Student: What is the target, and where does the binder sit?

Tutor: It is a Gcp-like domain-containing protein from Elusimicrobiota. The site is mostly helical, with hydrophobic side chains among polar and charged ones, and a 90-residue minibinder lays two helices against it. The structures and binding effects here are all computed, and would need experiments to confirm them.

Student: The target sequence is: MKILAVETSGRTFSAALNEDGRHAASFYYDCGRIHSEMIIPSVEKLLRDTGNVFQNIDKFAVSTGPGSFTGIRIGMTAIKTFAQILNKPVAAVDTLSILEKSFVEIKGIKTVPAIDALRCEVYVKDGKKIVIKNIASFIKDLKKYKNKVLVIGDAAISYKEKLSEGLGRYSVSLPYIMHMPKAQILAAMAYHSAKSMNYTKIKPLYIRRSWAEETGRK

The starting binder is: MKKFEFFKILLEDLKEVLEFLMRVGGPNVKFDLSDFEDDYEAGEDDKEIAKKFFKKVKKHGGEISLKELVELVEEFLEKIEEEEEEEEEE

This is the structural model for those sequences.
Amino acid sequence: MKILAVETSGRTFSAALNEDGRHAASFYYDCGRIHSEMIIPSVEKLLRDTGNVFQNIDKFAVSTGPGSFTGIRIGMTAIKTFAQILNKPVAAVDTLSILEKSFVEIKGIKTVPAIDALRCEVYVKDGKKIVIKNIASFIKDLKKYKNKVLVIGDAAISYKEKLSEGLGRYSVSLPYIMHMPKAQILAAMAYHSAKSMNYTKIKPLYIRRSWAEETGRK
Amino acid sequence: MKKFEFFKILLEDLKEVLEFLMRVGGPNVKFDLSDFEDDYEAGEDDKEIAKKFFKKVKKHGGEISLKELVELVEEFLEKIEEEEEEEEEE
């Protein structure tokens, strides 16, 4: 089973090929400006370097967000287009789940995925739902664990000072790159556990409704 | 932010994807983009031009070739560029 994943929901771009559960190849770019120009060159190189052609792909995987409004749509459009042309299923996974799956459980540390929603807000999980919380309310909730807390995702970068001040010695930090969702994790989730569906059923998570809300303009 | 900026970005992305698909599958392969309309809307300005674009896509009923779809994308990118130039001159 050959799975092609594209992850474009955050500040970075990644793409990965998984072959029968093995991480065959991946790309990661922190270039910040042209996600669309990275997708096709990365896909072509992944195929070439692994000895594959596009027609060999059995399943696609894509992140649905939350995150960058434009980035999510770019990646999703590409993956849905690929899936239609080959008539192959897609695994659609939210960004918080990808971040959460990136980490094994660490004894004595509560790992919490969170994505910057701008304006002192974060996307977080509430059970199976994804909601927006003010950073102060989020910190108040984290204090209820009474344990060391590792916030994973770009919320930990954007609100580093607020988190450090609010949690004090209970705050655990990671290097910058560890906060970025990865297509290789998404591809592994698509192989092992993520439900496959027809591309027509895949929608971005519309927690913020418009480009204006993402850019802070009306 | 320029009028239609989001829609323009998505059309440029779509063009790259379609050109790739033409290289691997050929220009006459059929593609149905009609169910993607919601993915191309960001605001009121984008919604209007996206509706016009998808109205043309839907006329083909899923029978548009990759080549024809690239041509339609190029047509709309040109319209956006022309409209942006007119607004800057005002």

The first candidate is Asp39Leu, in the binder's second helix. The aspartate forms a salt bridge with target Lys80. What happens?

Tutor: The edit is predicted to be helpful, so this candidate becomes the reference, the running best on which edits are made. Leu39 packs against target Arg73, Met76, Lys80 and Pro204, with a backbone hydrogen bond to Arg73. Covering this surface, including the long carbon chains of arginine and lysine, probably outweighs the salt bridge.

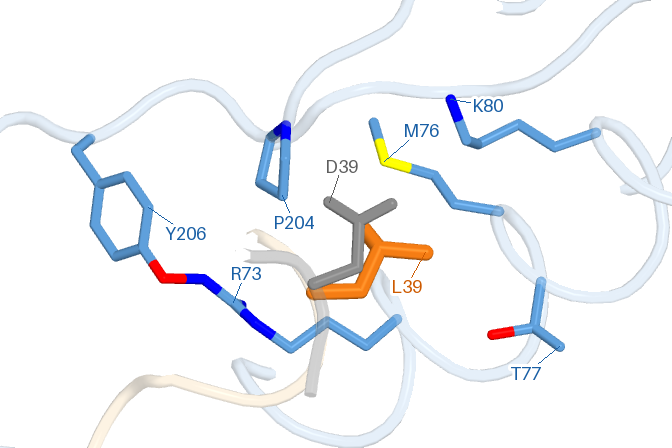
Asp39Leu, with the old side chain gray, the new one orange, and target residues including Arg73, Met76, Lys80 and Pro204 blue. Throughout, dashed lines are the polar contacts of just the one model drawn; some don't hold up in repeat predictions, and the text doesn't count them.

Student: What about Phe31Tyr? This binder loop residue rests on target Thr81, Gln84 and Ile85.

Tutor: It scores far below the reference and is dropped. Tyrosine keeps those neighbours and adds a hydrogen bond to Gln84, so the contacts don't explain the loss. Partly burying the hydroxyl may be costly.

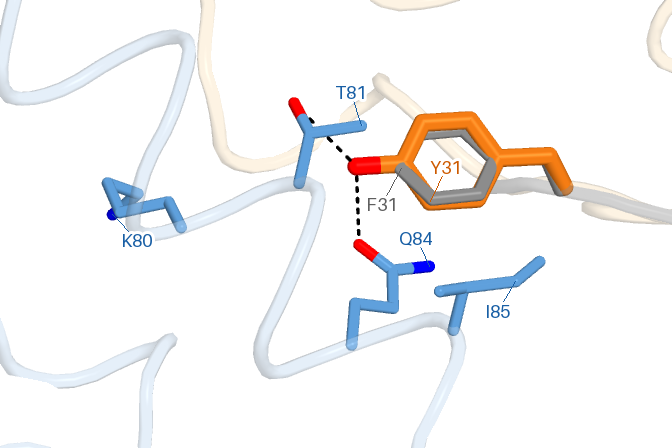
Phe31Tyr with target Lys80, Thr81, Gln84 and Ile85.

Student: And Leu21Tyr/Phe36Ala? Leu21, in the first helix, touches target Phe54, Thr81 and Ile85. Phe36, in the second, touches target Thr77, Lys80 and Thr81.

Tutor: The pair is predicted to be very harmful, and the reference stands. The binder can no longer be placed reliably. Tyrosine might crowd a hydrophobic patch, or alanine might leave a gap, but neither edit can be blamed alone.

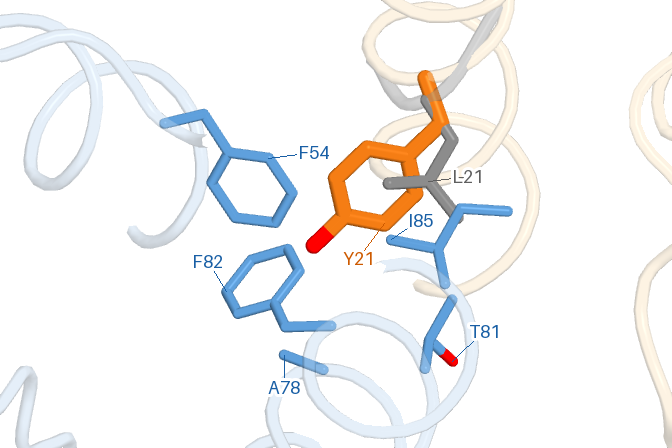
Leu21Tyr, laid onto the earlier design's pose, with target Phe54, Thr81, Phe82 and Ile85.

Student: Leu10, in the binder's first helix, lies against target Arg73. How does Leu10Ile fare?

Tutor: It is predicted to be harmless, but brings no gain and isn't kept. Isoleucine also meets Arg73, suggesting that either branching pattern serves.

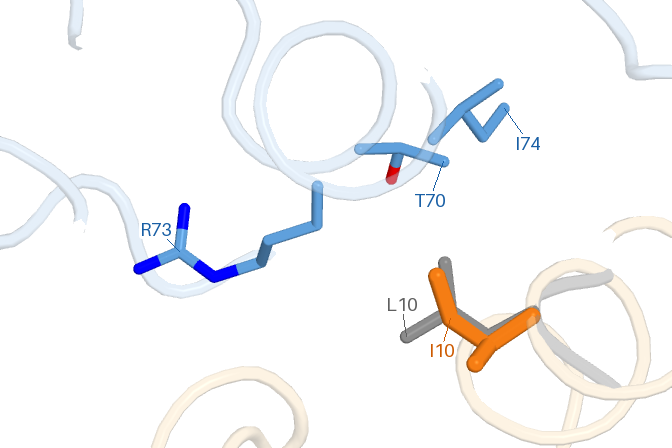
Leu10Ile with target Thr70, Arg73 and Ile74.

Student: A turn earlier, binder Phe6 contacts target Phe69, Thr70 and Arg73. What does Phe6Ile do?

Tutor: It scores about level with the reference, so phenylalanine stays. Isoleucine gives up those contacts and meets target Trp211 instead, which may compensate.

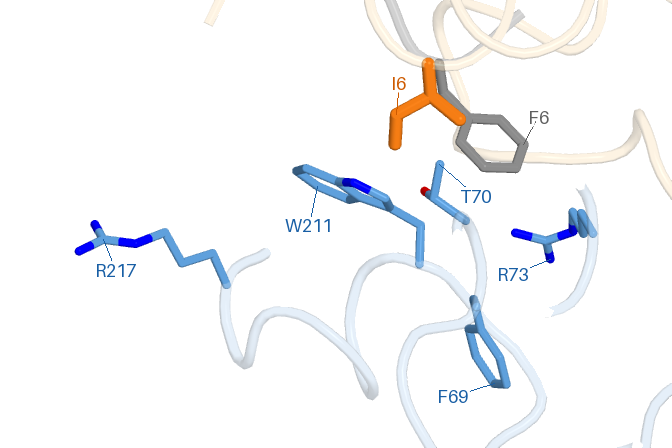
Phe6Ile with target Phe69, Thr70, Arg73 and Trp211.

Student: What about Phe20Ala? That first-helix ring sits among target Ile40, Glu44, Phe54 and Phe82.

Tutor: This candidate scores far below the reference and is discarded. No dependable binding arrangement emerges. The ring likely fills a largely hydrophobic hollow that alanine's methyl group cannot.

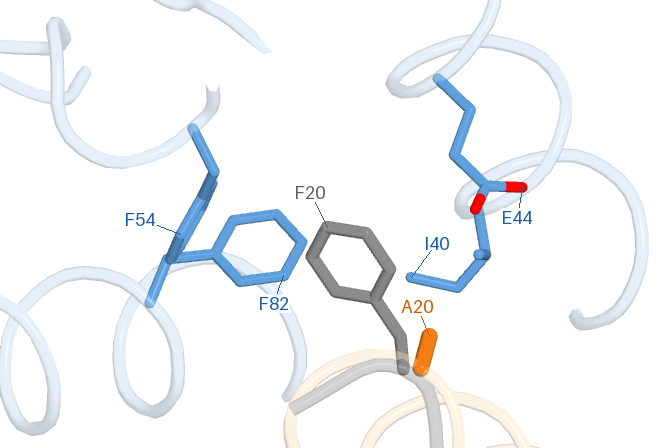
Phe20Ala, laid onto the earlier design's pose, with target Ile40, Glu44, Phe54 and Phe82.

Student: In the same helix, Leu14 touches target Thr77. How does Leu14Ile compare?

Tutor: It is predicted to be harmful, so leucine remains. Isoleucine still touches Thr77, leaving no explanation in the contacts. Branching next to the backbone may suit this particular helical position less well.

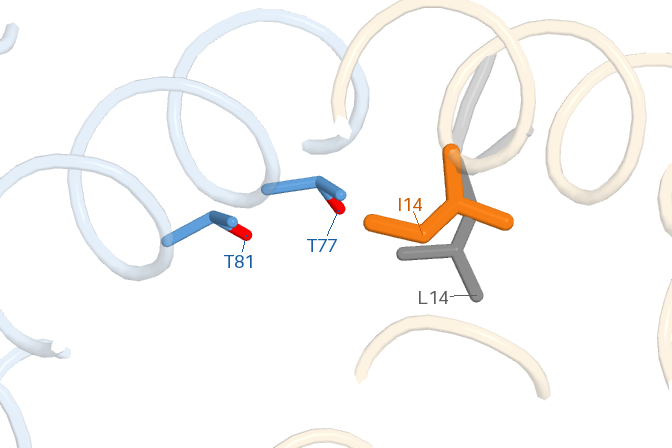
Leu14Ile with target Thr77 and Thr81.

Student: Binder Leu39 lies against target Arg73, Met76, Lys80 and Pro204. What happens with Leu39Phe?

Tutor: It scores below the reference and isn't adopted. The ring keeps those contacts and the backbone hydrogen bond, and also reaches target Lys203. Since leucine outscores both aspartate and phenylalanine, this spot seems to prefer a nonpolar side chain of moderate size.

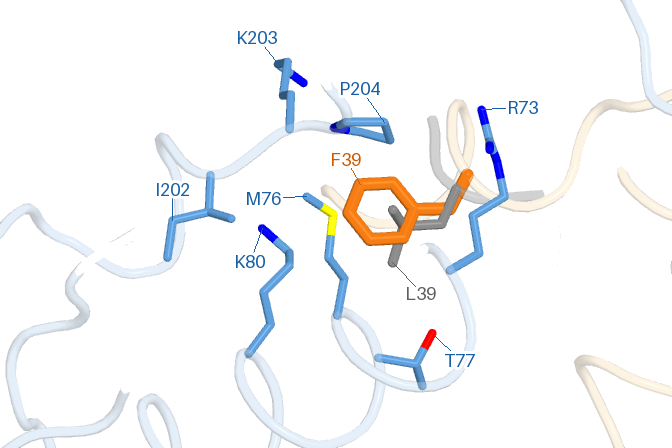
Leu39Phe with target Arg73, Met76, Lys80, Lys203 and Pro204.

Student: And Ala42Asn, in the second helix? The alanine only grazes target Phe69 and Trp211.

Tutor: That edit is predicted to be harmless, and the reference is unchanged. Asparagine rests more fully on Phe69, apparently without enough benefit to matter.

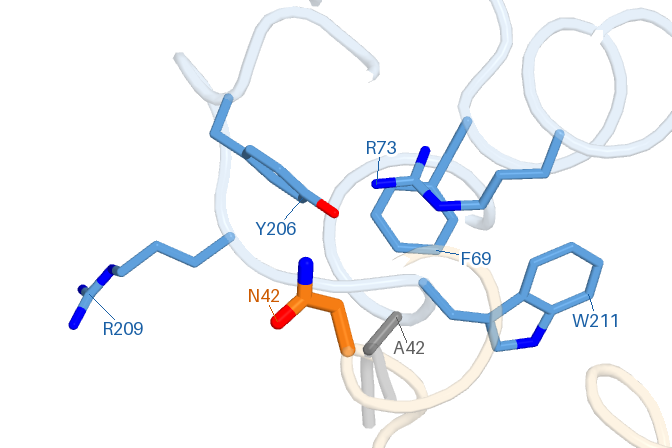
Ala42Asn with target Phe69, Arg73 and Trp211.

Student: Binder Phe36 contacts target Thr77, Lys80 and Thr81. What does Phe36Ile do?

Tutor: It scores above the reference and replaces it. Ile36 keeps only the Lys80 contact. Binder Asp35 gains contact with target Tyr199, while binder Leu10, Leu14 and Val17 lose their contacts with target Arg73, Thr77 and Thr81, respectively. These shifts don't readily explain the gain, though a smaller hydrophobic side chain may let the second helix settle better.

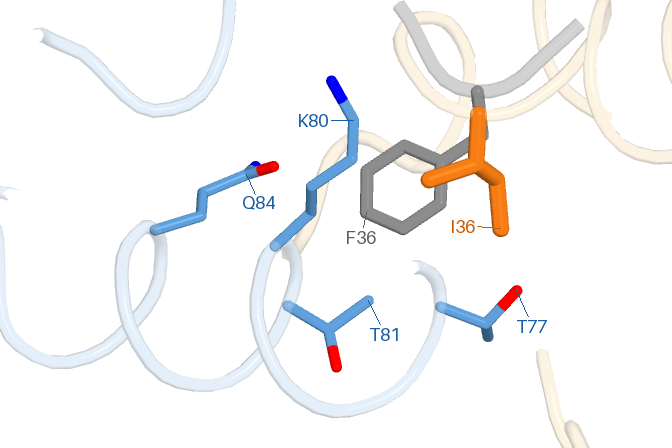
Phe36Ile with target Thr77, Lys80, Thr81 and Gln84.

Student: Glu16, in the binder's first helix, just brushes target Ile40. How about Glu16Arg?

Tutor: It is predicted to be helpful and is carried forward. Arg16 hydrogen-bonds to target Ser36 and lies against target Glu37, forming a salt bridge. Elsewhere, binder Leu10 regains target Arg73, and binder Leu21 loses target Phe54. A long, positive side chain probably suits the acidic neighbour better than another negative charge.

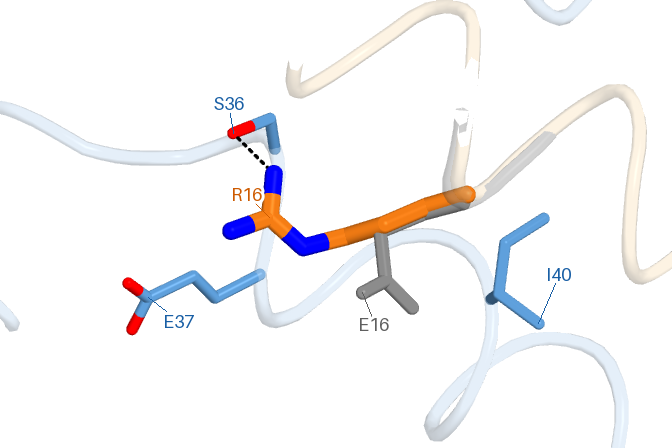
Glu16Arg with target Ser36, Glu37 and Ile40.

Student: What of Ile9Leu? This first-helix isoleucine hardly reaches target Thr70 and Ile74.

Tutor: The candidate scores about the same as the reference and is set aside. Leucine packs against Thr70, but binder Phe6 and Leu10 lose contact with target Arg73, so the changes may cancel.

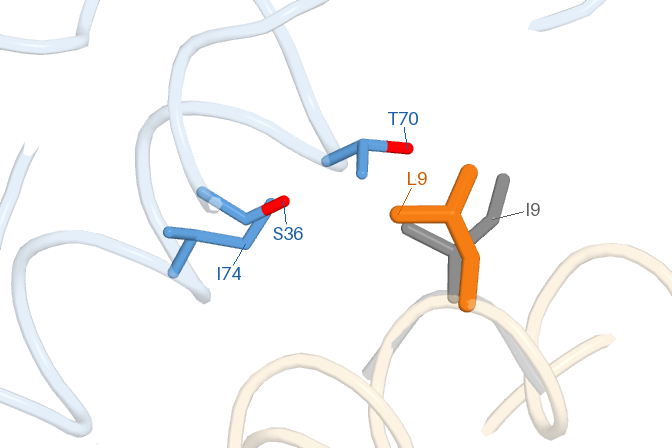
Ile9Leu with target Ser36, Thr70 and Ile74.

Student: How does Asp35Ser/Gly43Asn fare? Asp35, in the second helix, has a salt bridge to target Lys80 and touches Tyr199 and Thr200. Gly43, in a binder loop, skims target Trp211.

Tutor: Together they score above the reference, and both are kept. Ser35 still touches Tyr199 and Thr200, with a backbone hydrogen bond to Lys80 in place of the salt bridge. Asn43 rests on Trp211. Target Thr77 also gains packing from binder Ile36 and a hydrogen bond from binder Tyr40. The helix may sit more snugly, but the credit can't be assigned to either edit.

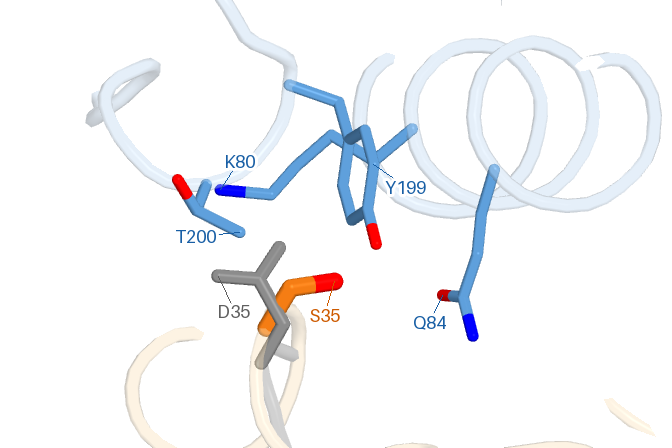
Asp35Ser with target Lys80, Gln84, Tyr199 and Thr200.

Student: Binder loop residue Asp32 has a backbone hydrogen bond to target Gln84. What does Asp32Leu do?

Tutor: It is predicted to be very harmful, so aspartate stays. The backbone bond survives, and binder Leu14 and Val17 gain packing, but binder Tyr40 loses its hydrogen bond to target Thr77. That hardly explains so large a drop. Perhaps aspartate supports the loop's shape or suits its exposure to water.

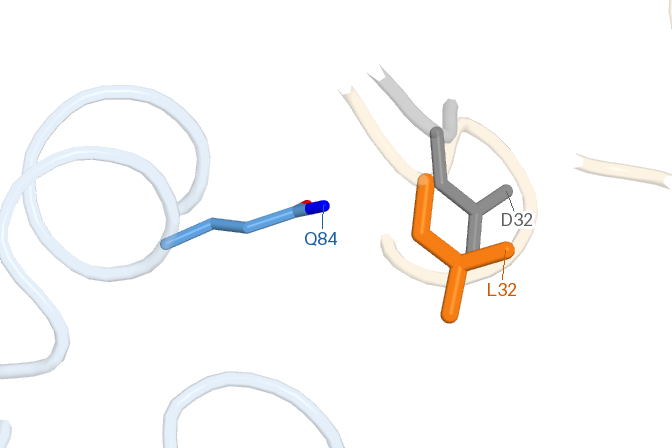
Asp32Leu with target Gln84.

Student: And Asp13Glu, in the first helix, where the aspartate touches target Ser36 and Ile74?

Tutor: It scores level with the reference and isn't taken up. Glutamate meets the same residues, so there seems to be room for its extra length.

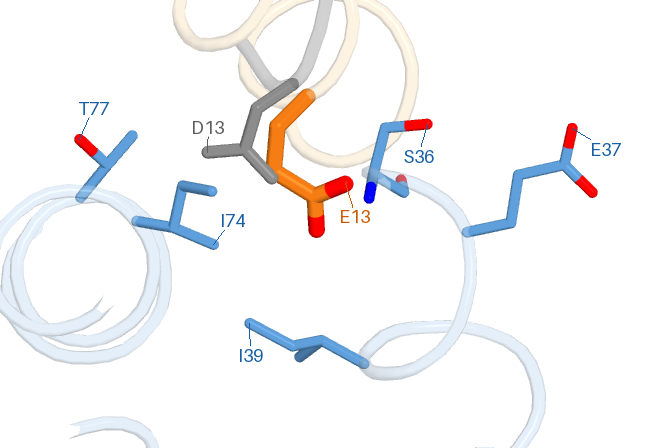
Asp13Glu with target Ser36, Glu37 and Ile74.

Student: Asp38, in the binder's second helix, forms a salt bridge with target Lys203. What about Asp38Glu?

Tutor: The edit is predicted to be harmless, and the reference keeps aspartate. Glutamate makes the same salt bridge, which probably explains the tie.

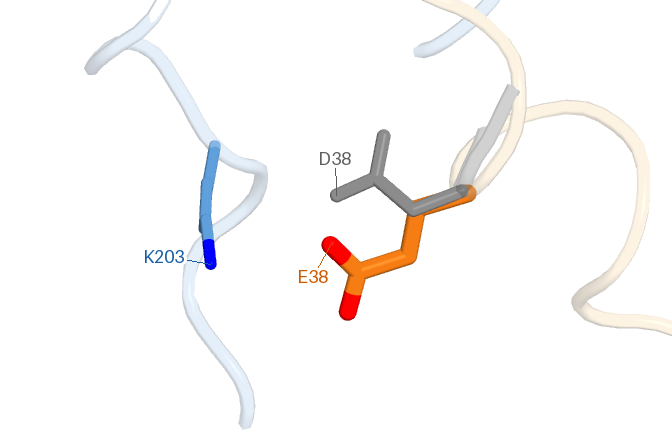
Asp38Glu with target Lys203.

Student: Which design is best overall?

Tutor: The one carrying Glu16Arg/Asp35Ser/Phe36Ile/Asp39Leu/Gly43Asn. It scores far above the starting binder, and its interface is predicted with confidence.

Its sequence is: MKKFEFFKILLEDLKRVLEFLMRVGGPNVKFDLSSIEDLYEANEDDKEIAKKFFKKVKKHGGEISLKELVELVEEFLEKIEEEEEEEEEE

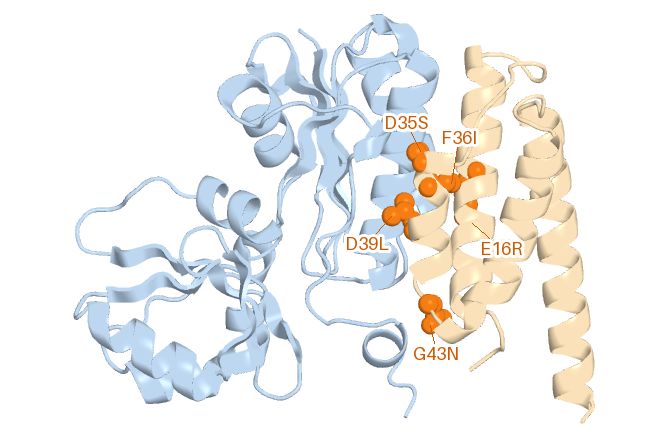
The whole final complex, with the target pale blue, the binder pale orange, and side chains that differ from the start as orange spheres.

Student: So what does this target want from a binder?

Tutor: The predictions favor a hydrophobic centre with well-placed polar partners around it. On the binder's first helix, that means a large nonpolar side chain like Phe20 against target Ile40, Phe54 and Phe82, with binder Val17, Leu21 and Val24 extending the patch. In the following loop, they favor Phe31 against target Thr81, Gln84 and Ile85, with Asp32 beside it.

On the second helix, they favor medium-sized aliphatic residues over phenylalanine: Ile36 against target Thr77 and Lys80, and Leu39 against target Arg73, Met76 and Pro204. Binder Ser35 and Asn43 are favored as a pair.

Among the charges, they favor binder Arg16 facing target Glu37. Binder Arg23 also pairs with target Glu44, though no edit tests it, and either acid at binder position 38 serves target Lys203. Binder positions 6, 9, 10, 13 and 42 tolerate the substitutions tried.

The predictions argue against shrinking binder Phe20 to alanine, adding a hydroxyl to Phe31, putting leucine at 32 or isoleucine at 14, and combining Leu21Tyr with Phe36Ala. They appear to favor fit over added contact, since both Phe31Tyr and Leu39Phe gain an interaction yet score below the reference.